One leucine stood out in the binding site. Set on a strand of the target, it was the only residue there on which two helices of the starting design both rested. The target was the bacterial UPF0237 protein DRG50_00995, possibly a single domain of it, and the design was a 90-residue minibinder. None of these binders was made or assayed; every structure and outcome was computed.

Target sequence: MAEKVVITVLGKDRVGIVAEISGVLYQNNVNILDINQKILGEEIFAMIMLVDISLCKVSFAELKEKLEEKGQELGLKVMTQHEDIFKFMHRI

Starting design: SKQERVRPEIKFLLIAFKPAAMYLNKTDKAQSIRDALIILRVMEGEFLKIGYENKDASKEMRRIALRAAQEIDDLIKKTLKTKGHLLLSQ

Predicted structure:
Amino acid sequence: MAEKVVITVLGKDRVGIVAEISGVLYQNNVNILDINQKILGEEIFAMIMLVDISLCKVSFAELKEKLEEKGQELGLKVMTQHEDIFKFMHRI
Amino acid sequence: SKQERVRPEIKFLLIAFKPAAMYLNKTDKAQSIRDALIILRVMEGEFLKIGYENKDASKEMRRIALRAAQEIDDLIKKTLKTKGHLLLSQ
Repeated sequence: MAEKVVITVLGKDRVGIVAEISGVLYQNNVNILDINQKILGEEIFAMIMLVDISLCKVSFAELKEKLEEKGQELGLKVMTQHEDIFKFMHRI
Repeated sequence: SKQERVRPEIKFLLIAFKPAAMYLNKTDKAQSIRDALIILRVMEGEFLKIGYENKDASKEMRRIALRAAQEIDDLIKKTLKTKGHLLLSQ
């Protein structure tokens, strides 16, 4: 069963952003389902990734921390959201 | 259609705006505030291009874009009012 997460990456454009973020995902057995990226105003890198964490080696909270830490190393803001969080919260 | 190209662009910008706004709310570090404000000004510019300059955008999409640009401007003004003192430190 797919467990989907949305990852948003924002900040000053620089070499290696996709490789570094994808590296964290690879190291934790996370499959990339979709990538959309743009350079805004010729300076700001913006990326939205949809990923499948069903085989992820660590918890969602742990993966979120790893991605945010990598973002800090790159001078970027990384946010993660579990796609189905509202569905789980309303199990009735 | 030409409207179908604009719709994904608006969705992309709206999704990207939320993390930038949330980050700005959670930080008191001067450089982080400056970085987020720069990102928000760039996003505001992209919304304004859709609202005023993109002839392929529907009337509804232009309204959505202009509303988002206004929300960004309001957030920037609020941030400068409430956290502007942090930007004066060296």

That leucine, the target's Leu40, met the binder's Leu13 from helix 1 and Val42, Met43 and Glu46 from helix 2. Along helix 1, the binder's Phe12, Ile15, Pro19, Met22 and Tyr23 lay against other residues of the target's strands. Each round tested one mutation against the parent, the best design up to that point.

The first round made V42A in helix 2, and the variant was predicted to bind more tightly than the parent. Alanine still lay against the target's Leu40 and Ile44, as valine had. Elsewhere, the binder's Glu9 gained a salt bridge to target Lys38, its Tyr23 gained a hydrogen bond to target Lys77, and its Ile38 replaced Ile39 against target Ile44. The smaller side chain may have let the helices settle more comfortably. V42A was carried forward.

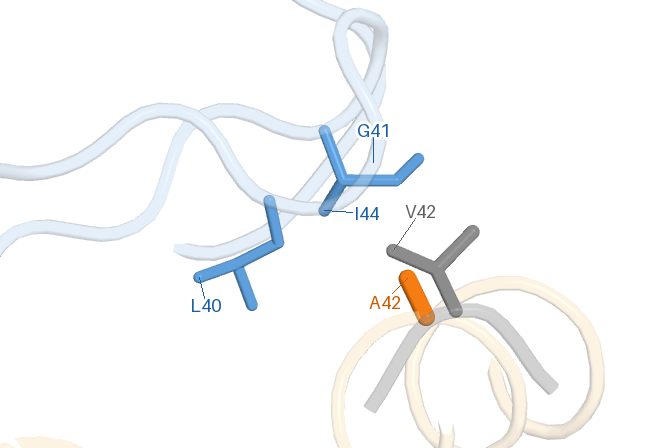
V42A beside target Leu40, Gly41 and Ile44, with the old side chain in gray, the new one in orange and target residues in blue. Here and below, any dashes link polar atoms that lie close in one sampled model; the text goes by what most predictions agree on, which may be fewer bonds.

Where A16T was made in helix 1, predicted affinity fell sharply. Alanine had only grazed the target's Thr8, Leu10 and Ile48, and the threonine variant could not be placed reliably on the target. A hydroxyl near this largely nonpolar patch, or a β-branched side chain within the helix, may have been the difficulty.

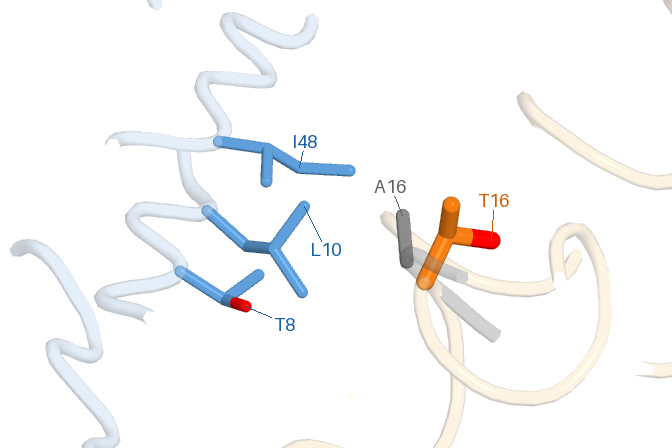
A16T, laid onto the parent's pose, with target Thr8, Leu10 and Ile48.

Engineered into helix 2 of the parent, M43I preserved the modelled binding. Methionine had rested on target Leu10, whereas isoleucine merely brushed target Leu40. The methionine contact thus appeared dispensable, but the exchange offered no advantage and the parent stayed.

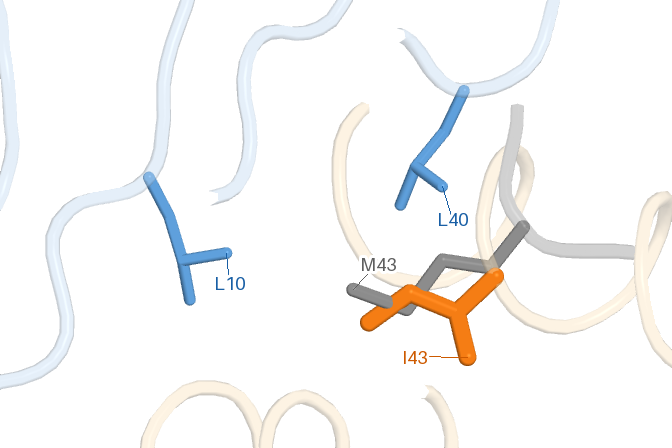
M43I with target Leu10 and Leu40.

In the next prediction, F12L weakened the interface. The phenylalanine ring on helix 1 had spanned the target's Asn36, Gln37, Lys38, Ala46, Met47 and Ile48, while leucine reached only Asn36 and Gln37. Hydrophobic character alone seemed a poor substitute for a broad, flat ring, and phenylalanine was retained.

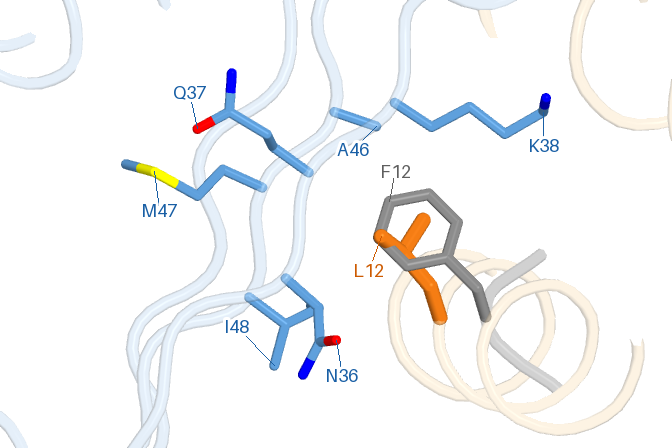
F12L with target Asn36 to Lys38 and Ala46 to Ile48.

The Y23F variant showed much poorer computed binding and was set aside. The binder's Tyr23 had both leaned on target Lys77 and hydrogen-bonded to it; with phenylalanine, no dependable arrangement of the complex emerged. The two side chains differ only by a hydroxyl, which suggested that this parent benefited from a polar tip on the ring.

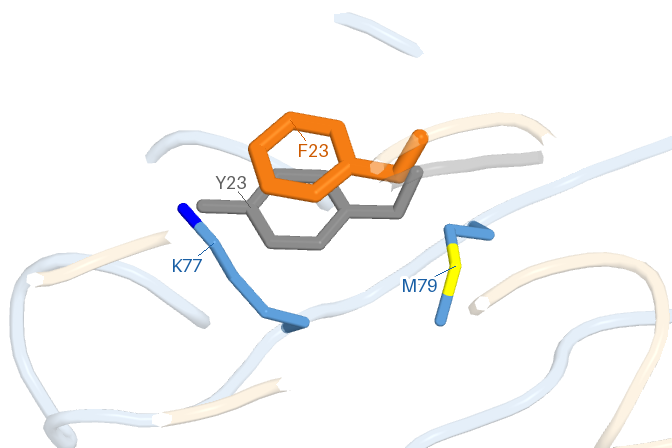
Y23F, superimposed on the parent's pose, with target Lys77 and Met79.

Predicted binding with F12Q worsened greatly. The ring's wide contact with the target's strands gave way to a complex whose geometry was uncertain. A flexible, polar amide presumably could not supply the same packing surface, and the parent was kept.

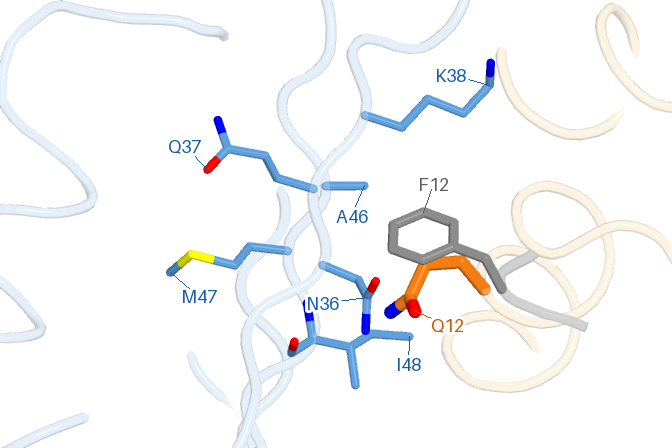
F12Q, laid onto the parent's pose, with target Asn36 to Lys38 and Ala46 to Ile48.

P19S, in helix 1, was flagged by the prediction as probably far tighter than the parent. Serine kept proline's contacts with target Thr8 and Met79 and added a hydrogen bond to Thr8. The binder also gained packing on a target helix, its Ile15 against Phe86 and its Lys18 and Met22 against Ile85, although its Ile38 left target Ile44. Proline lacks a backbone amide hydrogen and tends to bend helices, so relief of that strain may have mattered alongside the new bond. The V42A/P19S design became the parent.

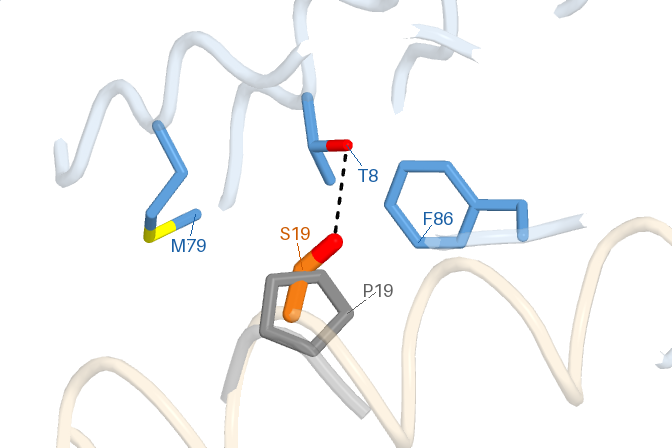
P19S with target Thr8, Met79 and Phe86.

With L14F in helix 1, expected affinity was preserved. Leucine had touched target Met89, and phenylalanine extended to Ile92 as well. The binder's Met22 gained target Phe86, but its Lys18 lost target Ile85 and Phe86. These changes may have offset one another, and the mutation was not adopted.

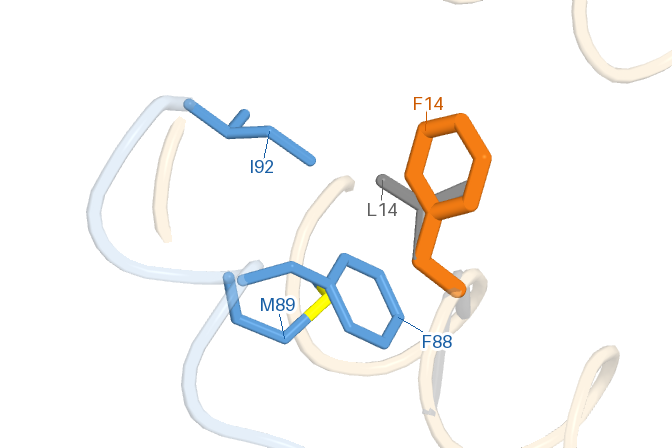
L14F with target Phe88, Met89 and Ile92.

Introduced into the parent, F12D loosened modelled binding severely and was rejected. Where phenylalanine had covered the strands, aspartate left the binder without a well-defined placement. Its short side chain offers little surface, and burying a carboxylate near target Ala46 and Ile48 would probably be costly, even with target Lys38 close by.

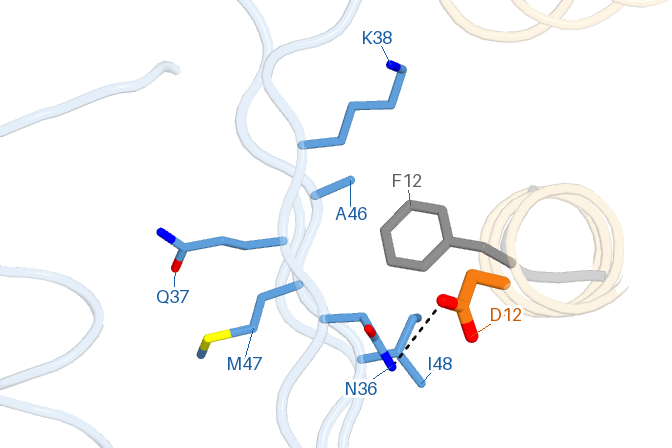
F12D with target Asn36 to Lys38 and Ala46 to Ile48.

According to the model, R7D greatly weakened the interface. Arginine, early in helix 1, had lain against the target's last residue, Ile92, whereas aspartate made no lasting contact. The binder's Lys11 also lost both its packing on Ile92 and its hydrogen bond to that residue's backbone. Shorter reach or repulsion from the chain's terminal carboxylate could account for this. Arginine stayed.

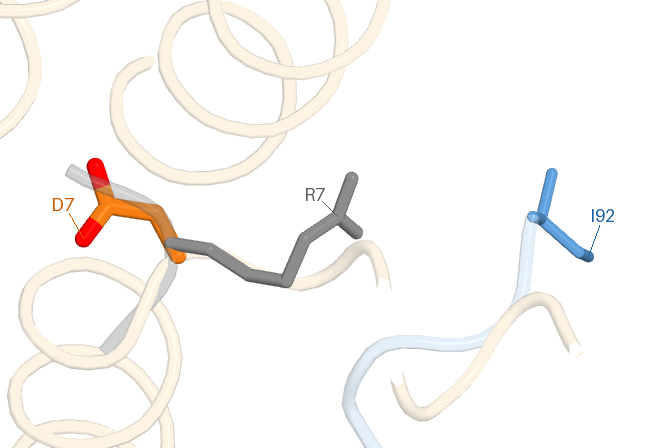
R7D with target Ile92.

The F12V variant showed far poorer predicted binding and was likewise dropped. Of the whole target patch beneath the ring, valine touched only Asn36. Though nonpolar, it was apparently too short to bridge the strands, and its β-branching is also ill suited to a helix.

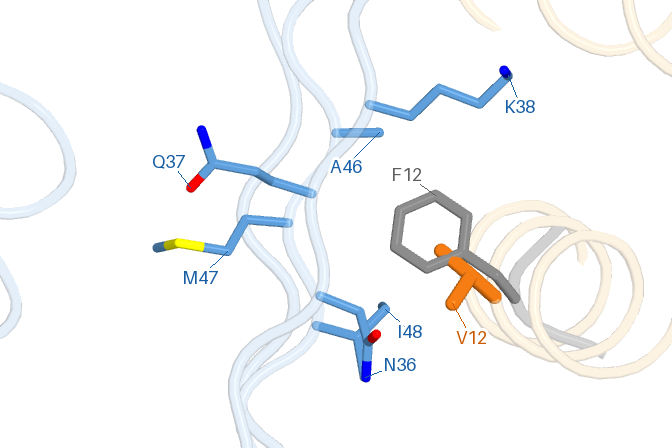
F12V with target Asn36 to Lys38 and Ala46 to Ile48.

Computed binding with A36L, in helix 2, improved. Alanine had made no persistent contact with the target, and leucine only skimmed target Lys77, while the binder's Tyr23 lost its hydrogen bond to that lysine. The contacts did not explain the gain, though they implied that this hydrogen bond was not essential in every setting. A36L joined V42A/P19S in the parent.

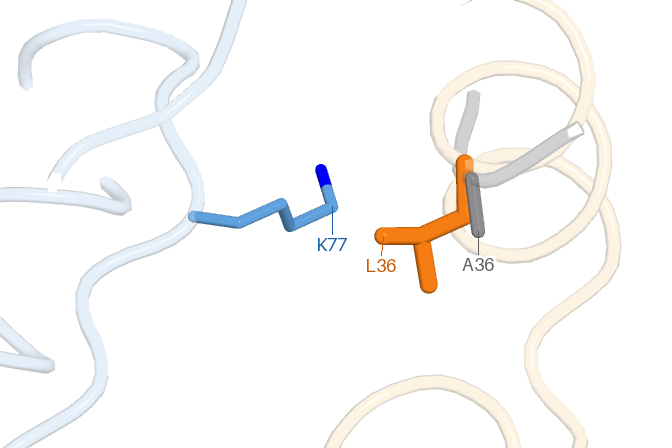
A36L with target Lys77.

I15T came out of the prediction as probably much looser than the parent, which was retained. Isoleucine on helix 1 had joined the target's strand residue Ile48 to its helical Phe86 and Met89; threonine kept only Ile48. The binder shifted, and its Arg7 and Lys11 lost their packing and hydrogen bond, respectively, to target Ile92, while its Glu9 lost the salt bridge to target Lys38. A sizeable nonpolar side chain here seemed to hold the helix in position.

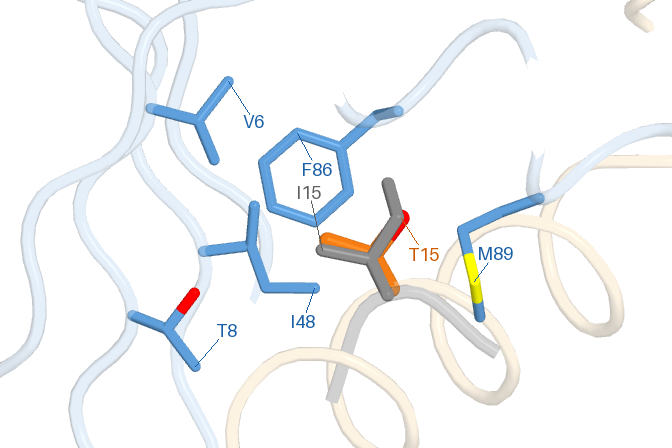
I15T with target Val6, Thr8, Ile48, Phe86 and Met89.

Where A16L was made, predicted affinity stayed about level. Leucine turned alanine's glancing contacts into packing on target Thr8, Leu10 and Ile48, and added Ala46. In exchange, the binder's Phe12, Ala42 and Glu46 lost packing on target Met47, Ile44 and Lys38, respectively. The room available for leucine suggested that threonine's earlier trouble lay in polarity or branching rather than bulk. The parent kept alanine.

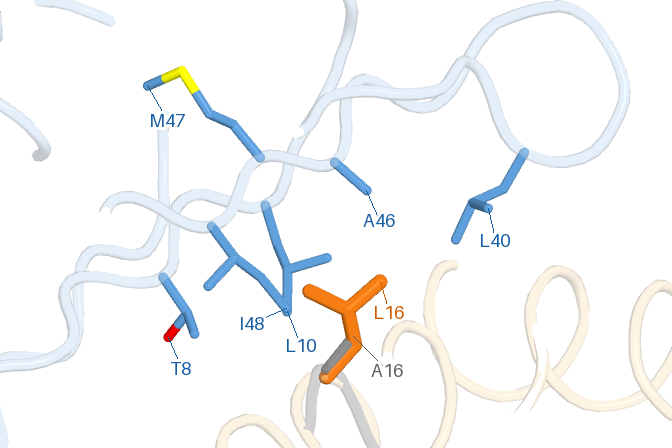
A16L with target Thr8, Leu10, Leu40, Ala46, Met47 and Ile48.

Built into the parent, L14M left modelled binding essentially unchanged and was not carried forward. In this parent leucine rested on target Phe88, and methionine lay on Met89 instead. As with phenylalanine, one nonpolar contact with the target's helix appeared about as useful as another.

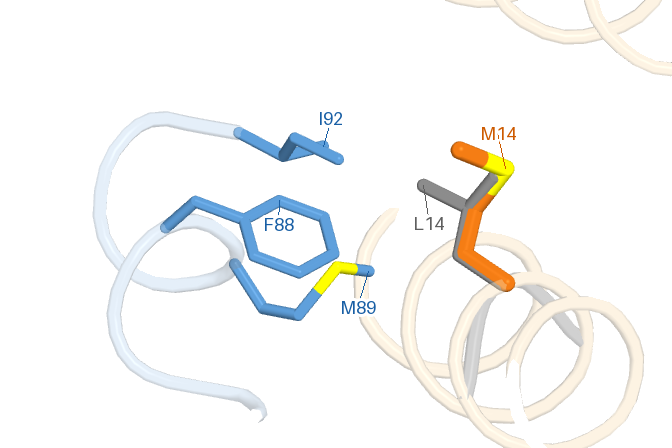
L14M with target Phe88, Met89 and Ile92.

The model indicated that E46M, in helix 2, weakened the interface severely. Glutamate had packed against target Lys38 and Leu40, formed a salt bridge with Lys38 and hydrogen-bonded to the backbone of target Gly41. Methionine kept only Leu40. The binder's Glu9 also lost its bridge to target Lys38, and its Lys18 left target Phe86 and Phe88. The carboxylate probably anchored a polar network that methionine could not sustain, and glutamate was kept.

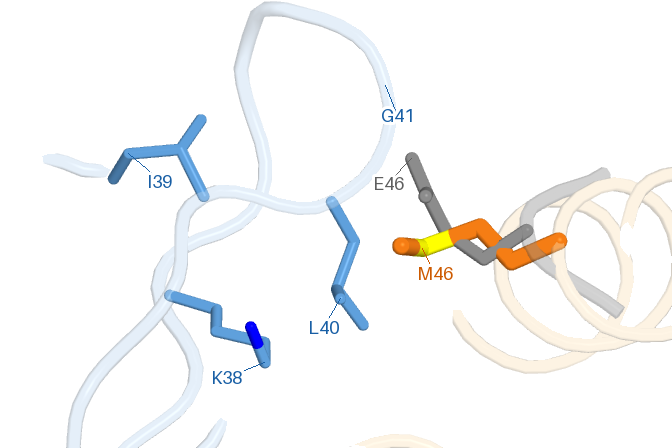
E46M with target Lys38, Ile39, Leu40 and Gly41.

The best design overall was V42A/P19S/A36L, predicted to bind far better than the starting design through a confidently modelled interface.

Final design: SKQERVRPEIKFLLIAFKSAAMYLNKTDKAQSIRDLLIILRAMEGEFLKIGYENKDASKEMRRIALRAAQEIDDLIKKTLKTKGHLLLSQ

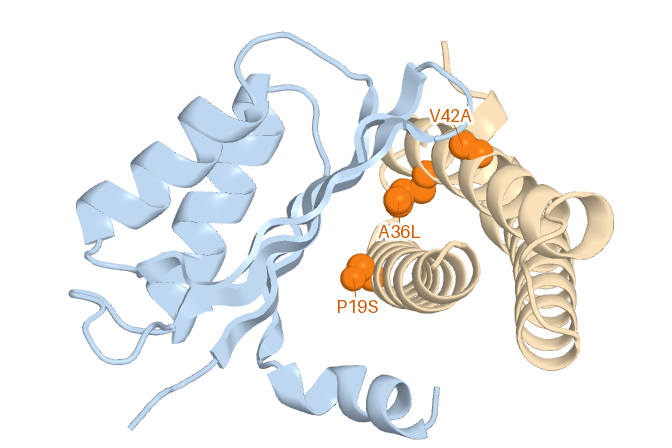
The whole final complex, with the target in pale blue, the binder in pale orange and side chains that differ from the start as orange spheres.

Taken together, the predictions favored a binder that laid two helices across the target's strands, with nonpolar anchors at the center. Binder position 12 called for a broad aromatic ring over target Asn36 to Lys38 and Ala46 to Ile48, and position 15 for a hydrophobic side chain reaching target Ile48, Phe86 and Met89. Around these, the favored binder residues were arginine at 7 against target Ile92, serine at 19 bonded to target Thr8, tyrosine at 23 beside target Lys77, and glutamate at 46 engaging target Lys38 and Gly41.

Alanine was preferred to valine at binder position 42, over target Leu40 and Ile44, and leucine to alanine at 36, while positions 14, 16 and 43 tolerated the nonpolar alternatives tried. The predictions argued against proline at 19, threonine at 15 or 16, smaller or polar replacements at 12, aspartate at 7, and removal of the hydroxyl at 23 or the carboxylate at 46.